A nanobody against Stage V sporulation protein S

The starting design is a nanobody (VHH) of 116 residues with no settled position on its target, Stage V sporulation protein S. All structures and binding effects described here come from computation, not experiment.

Target sequence: MEVLKVSARSRSTAVAGAIAGVIREGNVAEVQAIGAGAVNQAVKAVAIARTYLEEDGIDIVCIPSFVEIDIDGQERTAVKLTVRRAS

Starting design: QVQLQESGGGLVQAGGSLRLSCVASGRISSSDIMVWFRQAPGKERKFVAAIEDGEPSYAESVKGRFTISRDNAKNTVHLQMNSLKPEDTAVYYCHSPSLRTGKSYWGKGTQVTVSS

The predicted pose of the binder on its target:
């Protein structure tokens, strides 16, 4: 499993490239985003990654959940997108 | 229907430069995403660079050496490749994921060969 942290400033195209790379290697991508802007970029990245993987014949699923992470001594709730190959 | 055609590939010595072009025909908005991928012999296809709403992004391996730009008047995307290394040898593909339709488009690729 590879953890990818996304911010509102992240470029969805580059994050999508990282997701596709993880999936091509046979791993699961865990995308973490805090706040509406970061979540928007994370979801767009998954959608774009799907098109990157289309030529490889790889289909993916995305399972959203919540995770608590510690940032500068404060506990924050992040959205976690678990991205893996479809069975 | 959108068709993508790459050009500008060739043989170049290490340290040299090449400029790739991808011309899009058909319905591509200036706000649509344009992406460059490359595939080295025996390797999987890898993200290189993209431009979305005029904002470029790059794979770590090419940052500072490659520059993506877009000429909306000519419906063309360019990849300026400087300080080329043998590991940049690959077929370079142009790709356009359409978030509006879910349909994606790929070019046929252009060969870049970097010799030492």

Numbering runs sequentially along each chain and follows no antibody scheme. Each mutant is made from, and compared with, the working design, meaning the best so far.

If E52D were the only difference from the starting design, would binding remain the same?

Prediction: No, it would decrease. This CDR2 substitution keeps the negative charge on a shorter side chain. Neither version docks reliably, so contacts cannot explain the loss.

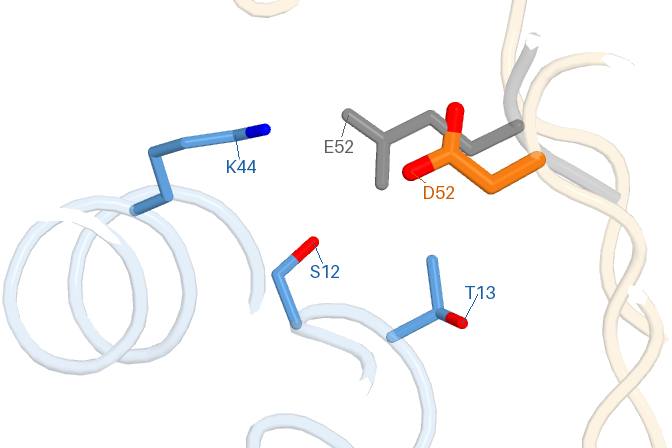
E52D beside target Ser12, Thr13 and Lys44, with the old side chain gray, the new one orange and target residues blue. Here and below, any dashes link polar atoms that lie close in one sampled model; the description keeps to bonds found in a majority of the models.

After I33T+E52V+E55R, does the binder bind more or less avidly?

Prediction: Less avidly, it seems. CDR1 gains a hydroxyl, while CDR2 trades two acids for valine and arginine. The binder's placement stays uncertain.

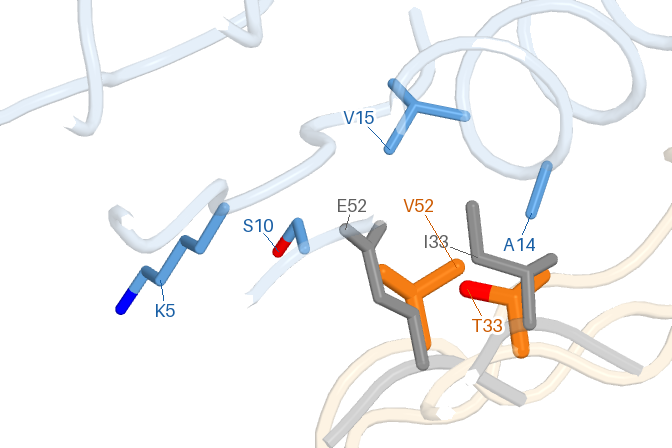
I33T+E52V near target Lys5, Ser10, Ala14 and Val15, with the old binder laid onto the new pose.

Quick question: does E52R+L99Y improve binding?

Prediction: No, it binds worse. Reversing a charge in CDR2 and adding an aromatic ring in CDR3 yields no dependable interface.

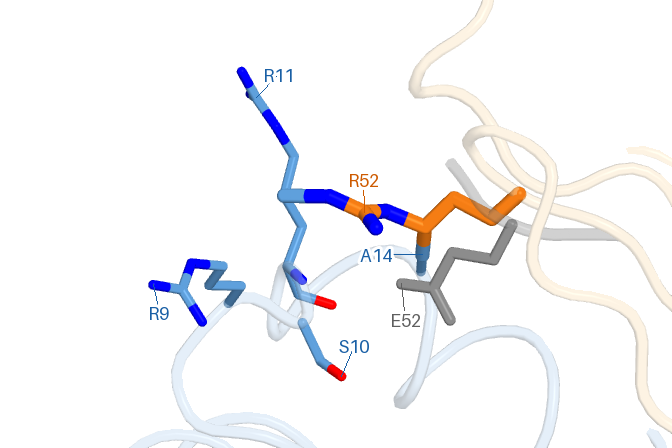
E52R near target Arg9, Ser10, Arg11 and Ala14, with the old binder laid onto the new pose.

How does A50K+P97S affect binding?

Prediction: Unfavourably: binding suffers. CDR2 gains a long, positive side chain and CDR3 loses a rigid proline, still without a clear docking site.

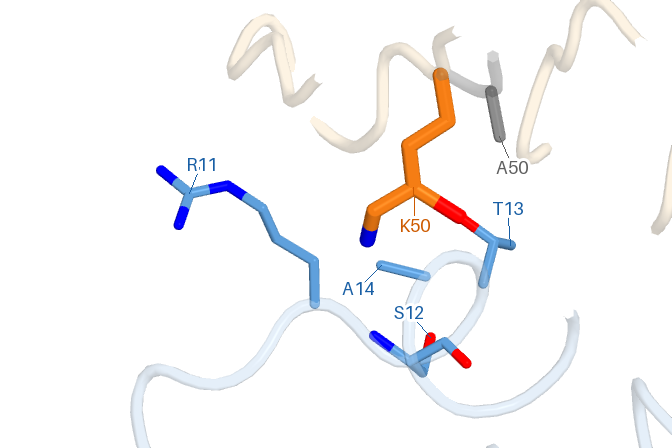
A50K beside target Arg11, Ser12, Thr13 and Ala14.

If V35L+A50P were the only difference from the working design, would binding hold steady?

Prediction: No, it would fall. Leucine adds bulk in CDR1 and proline constrains the CDR2 backbone. With the complex unresolved, the cause is unclear.

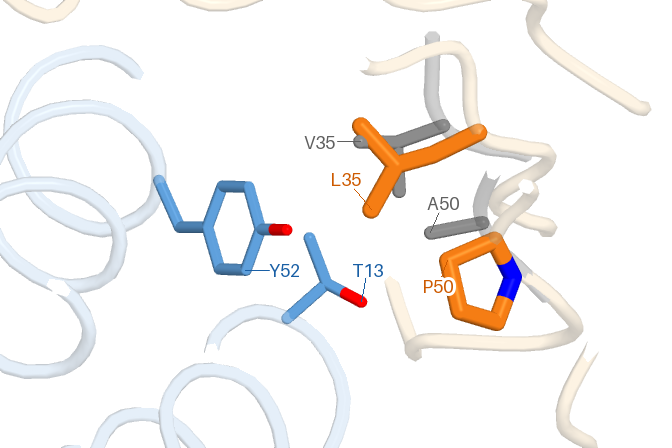
V35L+A50P with target Thr13 and Tyr52.

After S57H+H95R+S104T, is binding tighter or looser?

Prediction: Looser, it seems. Histidine enters CDR2, and arginine and threonine enter CDR3. None can be assigned a partner on the target.

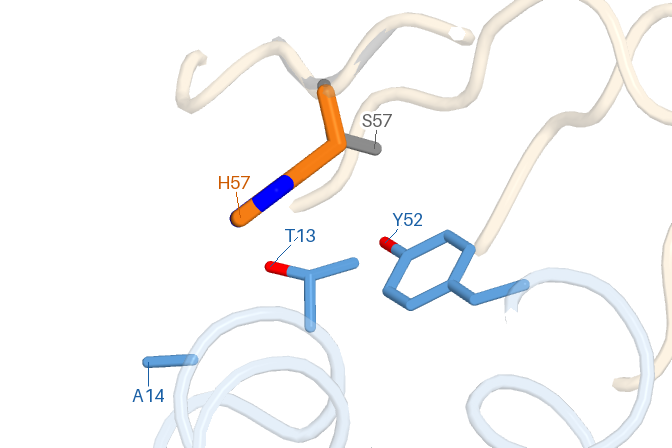
S57H near target Thr13, Ala14 and Tyr52, with the old binder laid onto the new pose.

Does I33K+H95V+S104H make a better binder?

Prediction: No, it binds worse. CDR1 gains a charge, and CDR3 takes a small hydrophobic residue at 95 and a ring at 104. Docking remains ambiguous, and the starting sequence is still the working design.

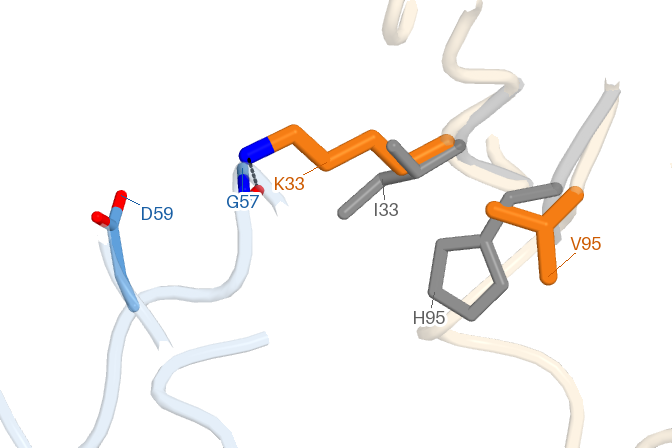
I33K+H95V near target Gly57 and Asp59, with the old binder laid onto the new pose.

What is the effect of E55I+H95F+P97L on binding?

Prediction: Strongly favourable: binding improves greatly. The previously unplaced nanobody now takes a definite position. In CDR3, Phe95 rests against target Thr51 and Tyr52, and Leu97 against Thr51. In CDR2, Ile55 lies along Arg11, on a target loop.

All three new side chains are hydrophobic, which plausibly suits the threonine methyl and tyrosine ring of this target helix and the arginine's hydrocarbon stem. Their individual shares cannot be separated. All three are carried forward.

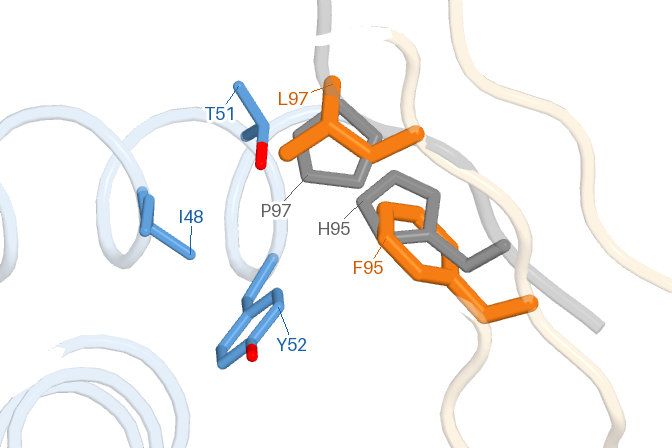
H95F+P97L with target Ile48, Thr51 and Tyr52.

If E52A were the only change to this new working design, would binding remain the same?

Prediction: No, it would drop sharply. Binder Glu52 only grazes target Thr13, yet with alanine the nanobody loses its defined position. A polar or acidic group may matter here, though so light a contact does not explain so large a loss.

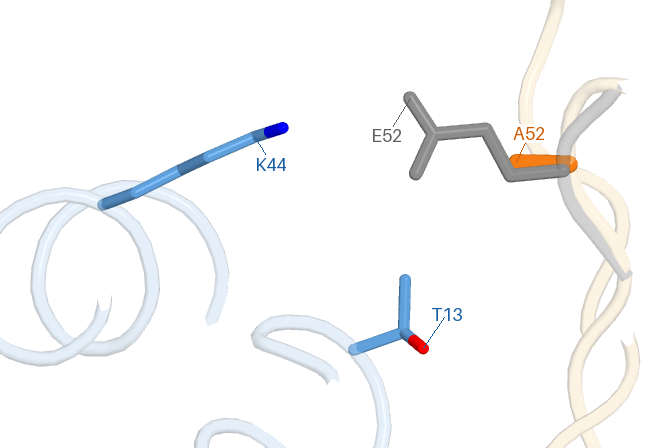
E52A near target Thr13 and Lys44, with the mutant laid onto the earlier design's pose.

After I33A+P56A, does the binder bind more or less avidly?

Prediction: More avidly, it seems. In CDR1, Ile33 presses against target Thr13, whereas Ala33 just brushes it. Position 56 in CDR2 has no lasting target contact in either form. Binder Glu52 gains hydrogen bonds to target Ser12 and to the side chain and backbone of Thr13. Meanwhile, binder Phe47 and Ala50 leave Thr13, and binder Lys46 loses its salt bridge to target Glu25.

Less bulk at 33, a freer backbone at 56, or both may let CDR2 settle into hydrogen-bonding range. Both substitutions join the working design.

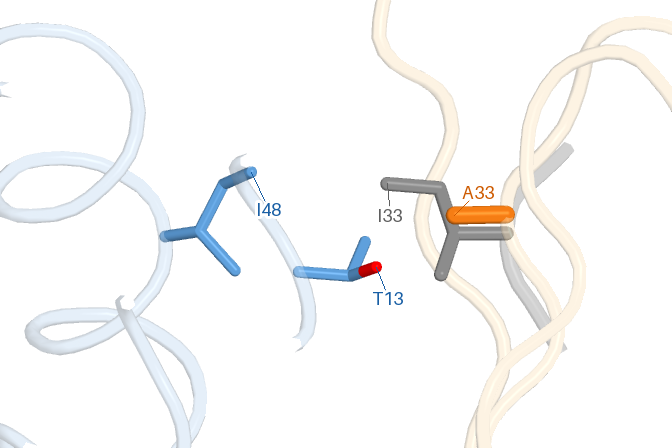
I33A with target Thr13 and Ile48.

Quick question: does G102A strengthen binding?

Prediction: No, binding stays about the same. Gly102 in CDR3 skims target Thr51, and alanine makes no consistent contact, suggesting a peripheral position. Glycine stays.

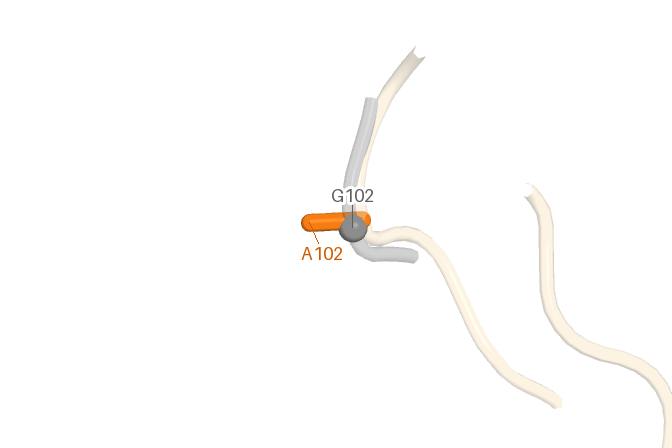
G102A, with no target residue close enough to be drawn.

How does A33P+I55D+F95H affect binding?

Prediction: Very unfavourably: binding suffers badly. Pro33 sits more firmly against target Thr13 than alanine does. Asp55 keeps the contact with target Arg11 and adds a salt bridge. His95 still meets target Tyr52, but exchanges packing against Thr51 for a hydrogen bond.

Elsewhere, binder Ala50 gains contact with target Thr13, and binder Ser104 with target Thr51. However, binder Leu97 and Leu99 both come away from target Ile48, and binder Glu52 loses its bond to the Thr13 backbone. The new polar contacts probably fail to repay the lost hydrophobic packing, though no single substitution can be blamed.

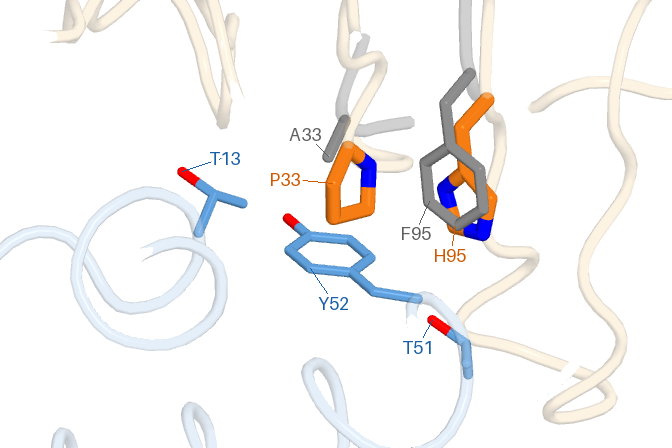
A33P+F95H with target Thr13, Thr51 and Tyr52.

If E52T+F95Y were the only difference from the working design, would binding be unchanged?

Prediction: No, it would decrease greatly. Binder Glu52 hydrogen-bonds to target Ser12 and Thr13, and Phe95 lies against target Thr51 and Tyr52, whereas the mutant has no reliable placement. Threonine may be too short for those bonds, or the added hydroxyl at 95 may fit poorly against the helix.

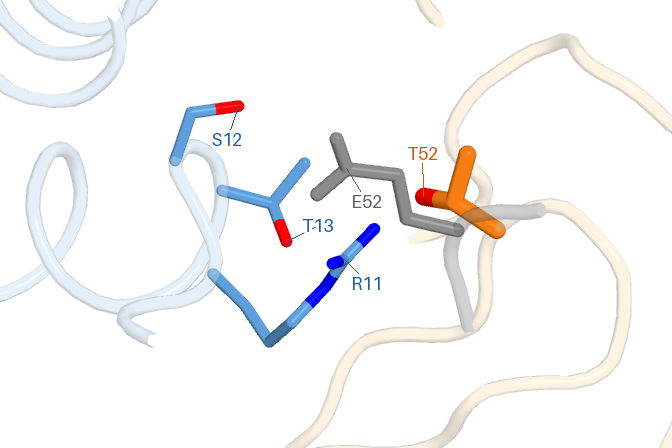
E52T near target Arg11, Ser12 and Thr13, with the mutant laid onto the earlier design's pose.

After I55D+S57L+S104P, is binding tighter or looser?

Prediction: Much looser, it seems. In the working design, Ile55 and Ser57 both touch target Arg11, while Ser104 lightly meets target Thr51 and Glu54. The mutant no longer docks clearly. It may disturb the fit around the arginine, or proline may distort CDR3. Both mutants containing I55D fare badly, but neither isolates it.

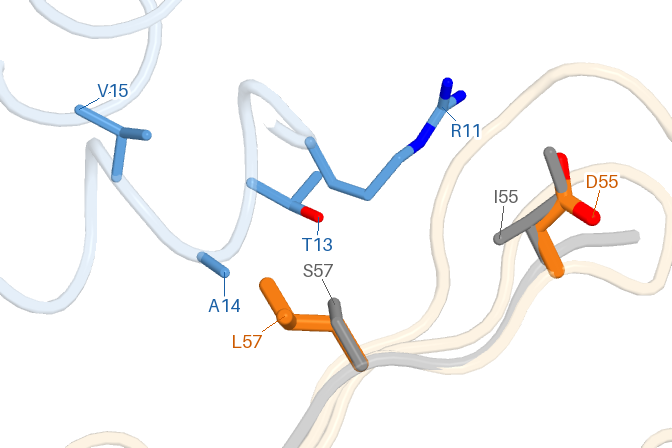
I55D+S57L near target Arg11, Thr13, Ala14 and Val15, with the mutant laid onto the earlier design's pose.

Does E52D make the current working design bind better?

Prediction: Yes, binding goes up. Asp52 gives up glutamate's hydrogen bonds to target Ser12 and the Thr13 backbone, but still packs against and hydrogen-bonds to Thr13. It adds a salt bridge and a backbone hydrogen bond to target Arg11.

The shorter acid seems better placed to pair with that arginine, and it is kept. The same substitution is predicted to weaken the starting design, so its benefit probably depends on the interface the intervening substitutions establish.

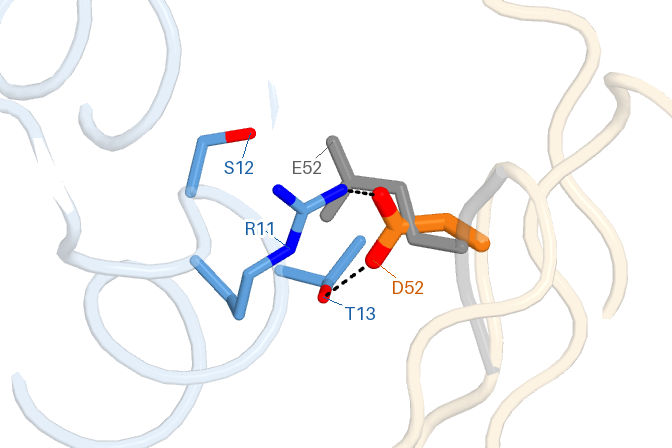
E52D with target Arg11, Ser12 and Thr13.

What is the effect of L99V+G102E on binding?

Prediction: Strongly unfavourable: binding falls steeply. Beforehand, Leu99 leans on target Ile48 and Gly102 grazes target Thr51. Afterwards, the binder's position is uncertain. Valine may not reach Ile48, or glutamate may bring bulk and charge that CDR3 tolerates less well than alanine at 102. Neither substitution is kept.

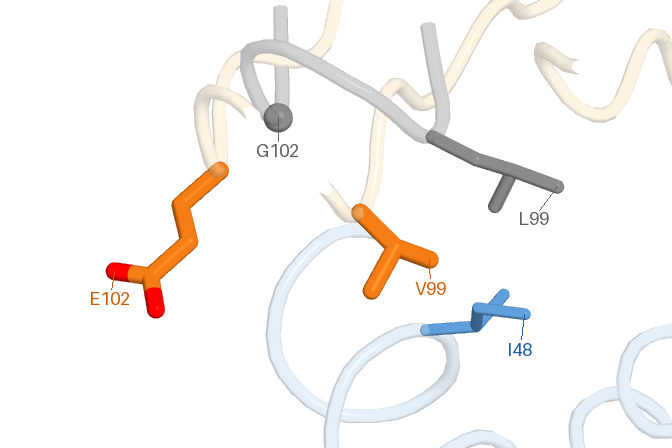
L99V+G102E with target Ile48.

The best design overall carries I33A+E52D+E55I+P56A+H95F+P97L. It is predicted to bind far better than the start, through a confidently modelled interface.

Final design: QVQLQESGGGLVQAGGSLRLSCVASGRISSSDAMVWFRQAPGKERKFVAAIDDGIASYAESVKGRFTISRDNAKNTVHLQMNSLKPEDTAVYYCFSLSLRTGKSYWGKGTQVTVSS

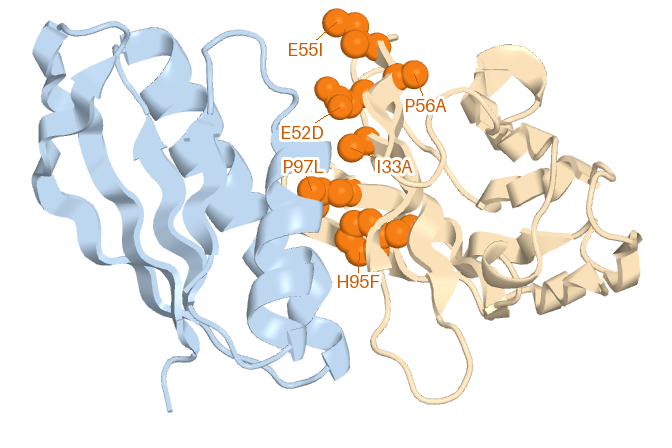
The whole final complex, with the target pale blue, the binder pale orange and side chains that differ from the start as orange spheres.

The predictions favour a binder that covers the target's helical Ile48, Thr51 and Tyr52 with hydrophobic side chains. In CDR3, Phe95 meets Thr51 and Tyr52, Leu97 spans Ile48 and Thr51, and Leu99 reaches Ile48. Binder Val35, Phe37 and Trp106 also gather around target Tyr52, with Trp106 touching target Glu55 too. The framework extends the interface: Phe47 lies against target Ala14 and Gly17, while Glu44 and the backbone of Arg45 engage target Arg24.

At target Arg11 and Thr13, the predictions favour an acid at binder position 52, preferably aspartate once the rest of the interface is in place, with Ile55 and Ser57 alongside the arginine. Alanines at binder positions 33 and 56 are favoured as a pair.

They argue against removing the acid at 52. They also disfavour combinations that put a more polar ring at 95, aspartate at 55 or a shorter side chain at 99, although none of these is tested alone. Added salt bridges and hydrogen bonds are not expected to be enough when the packing against target Ile48 is lost.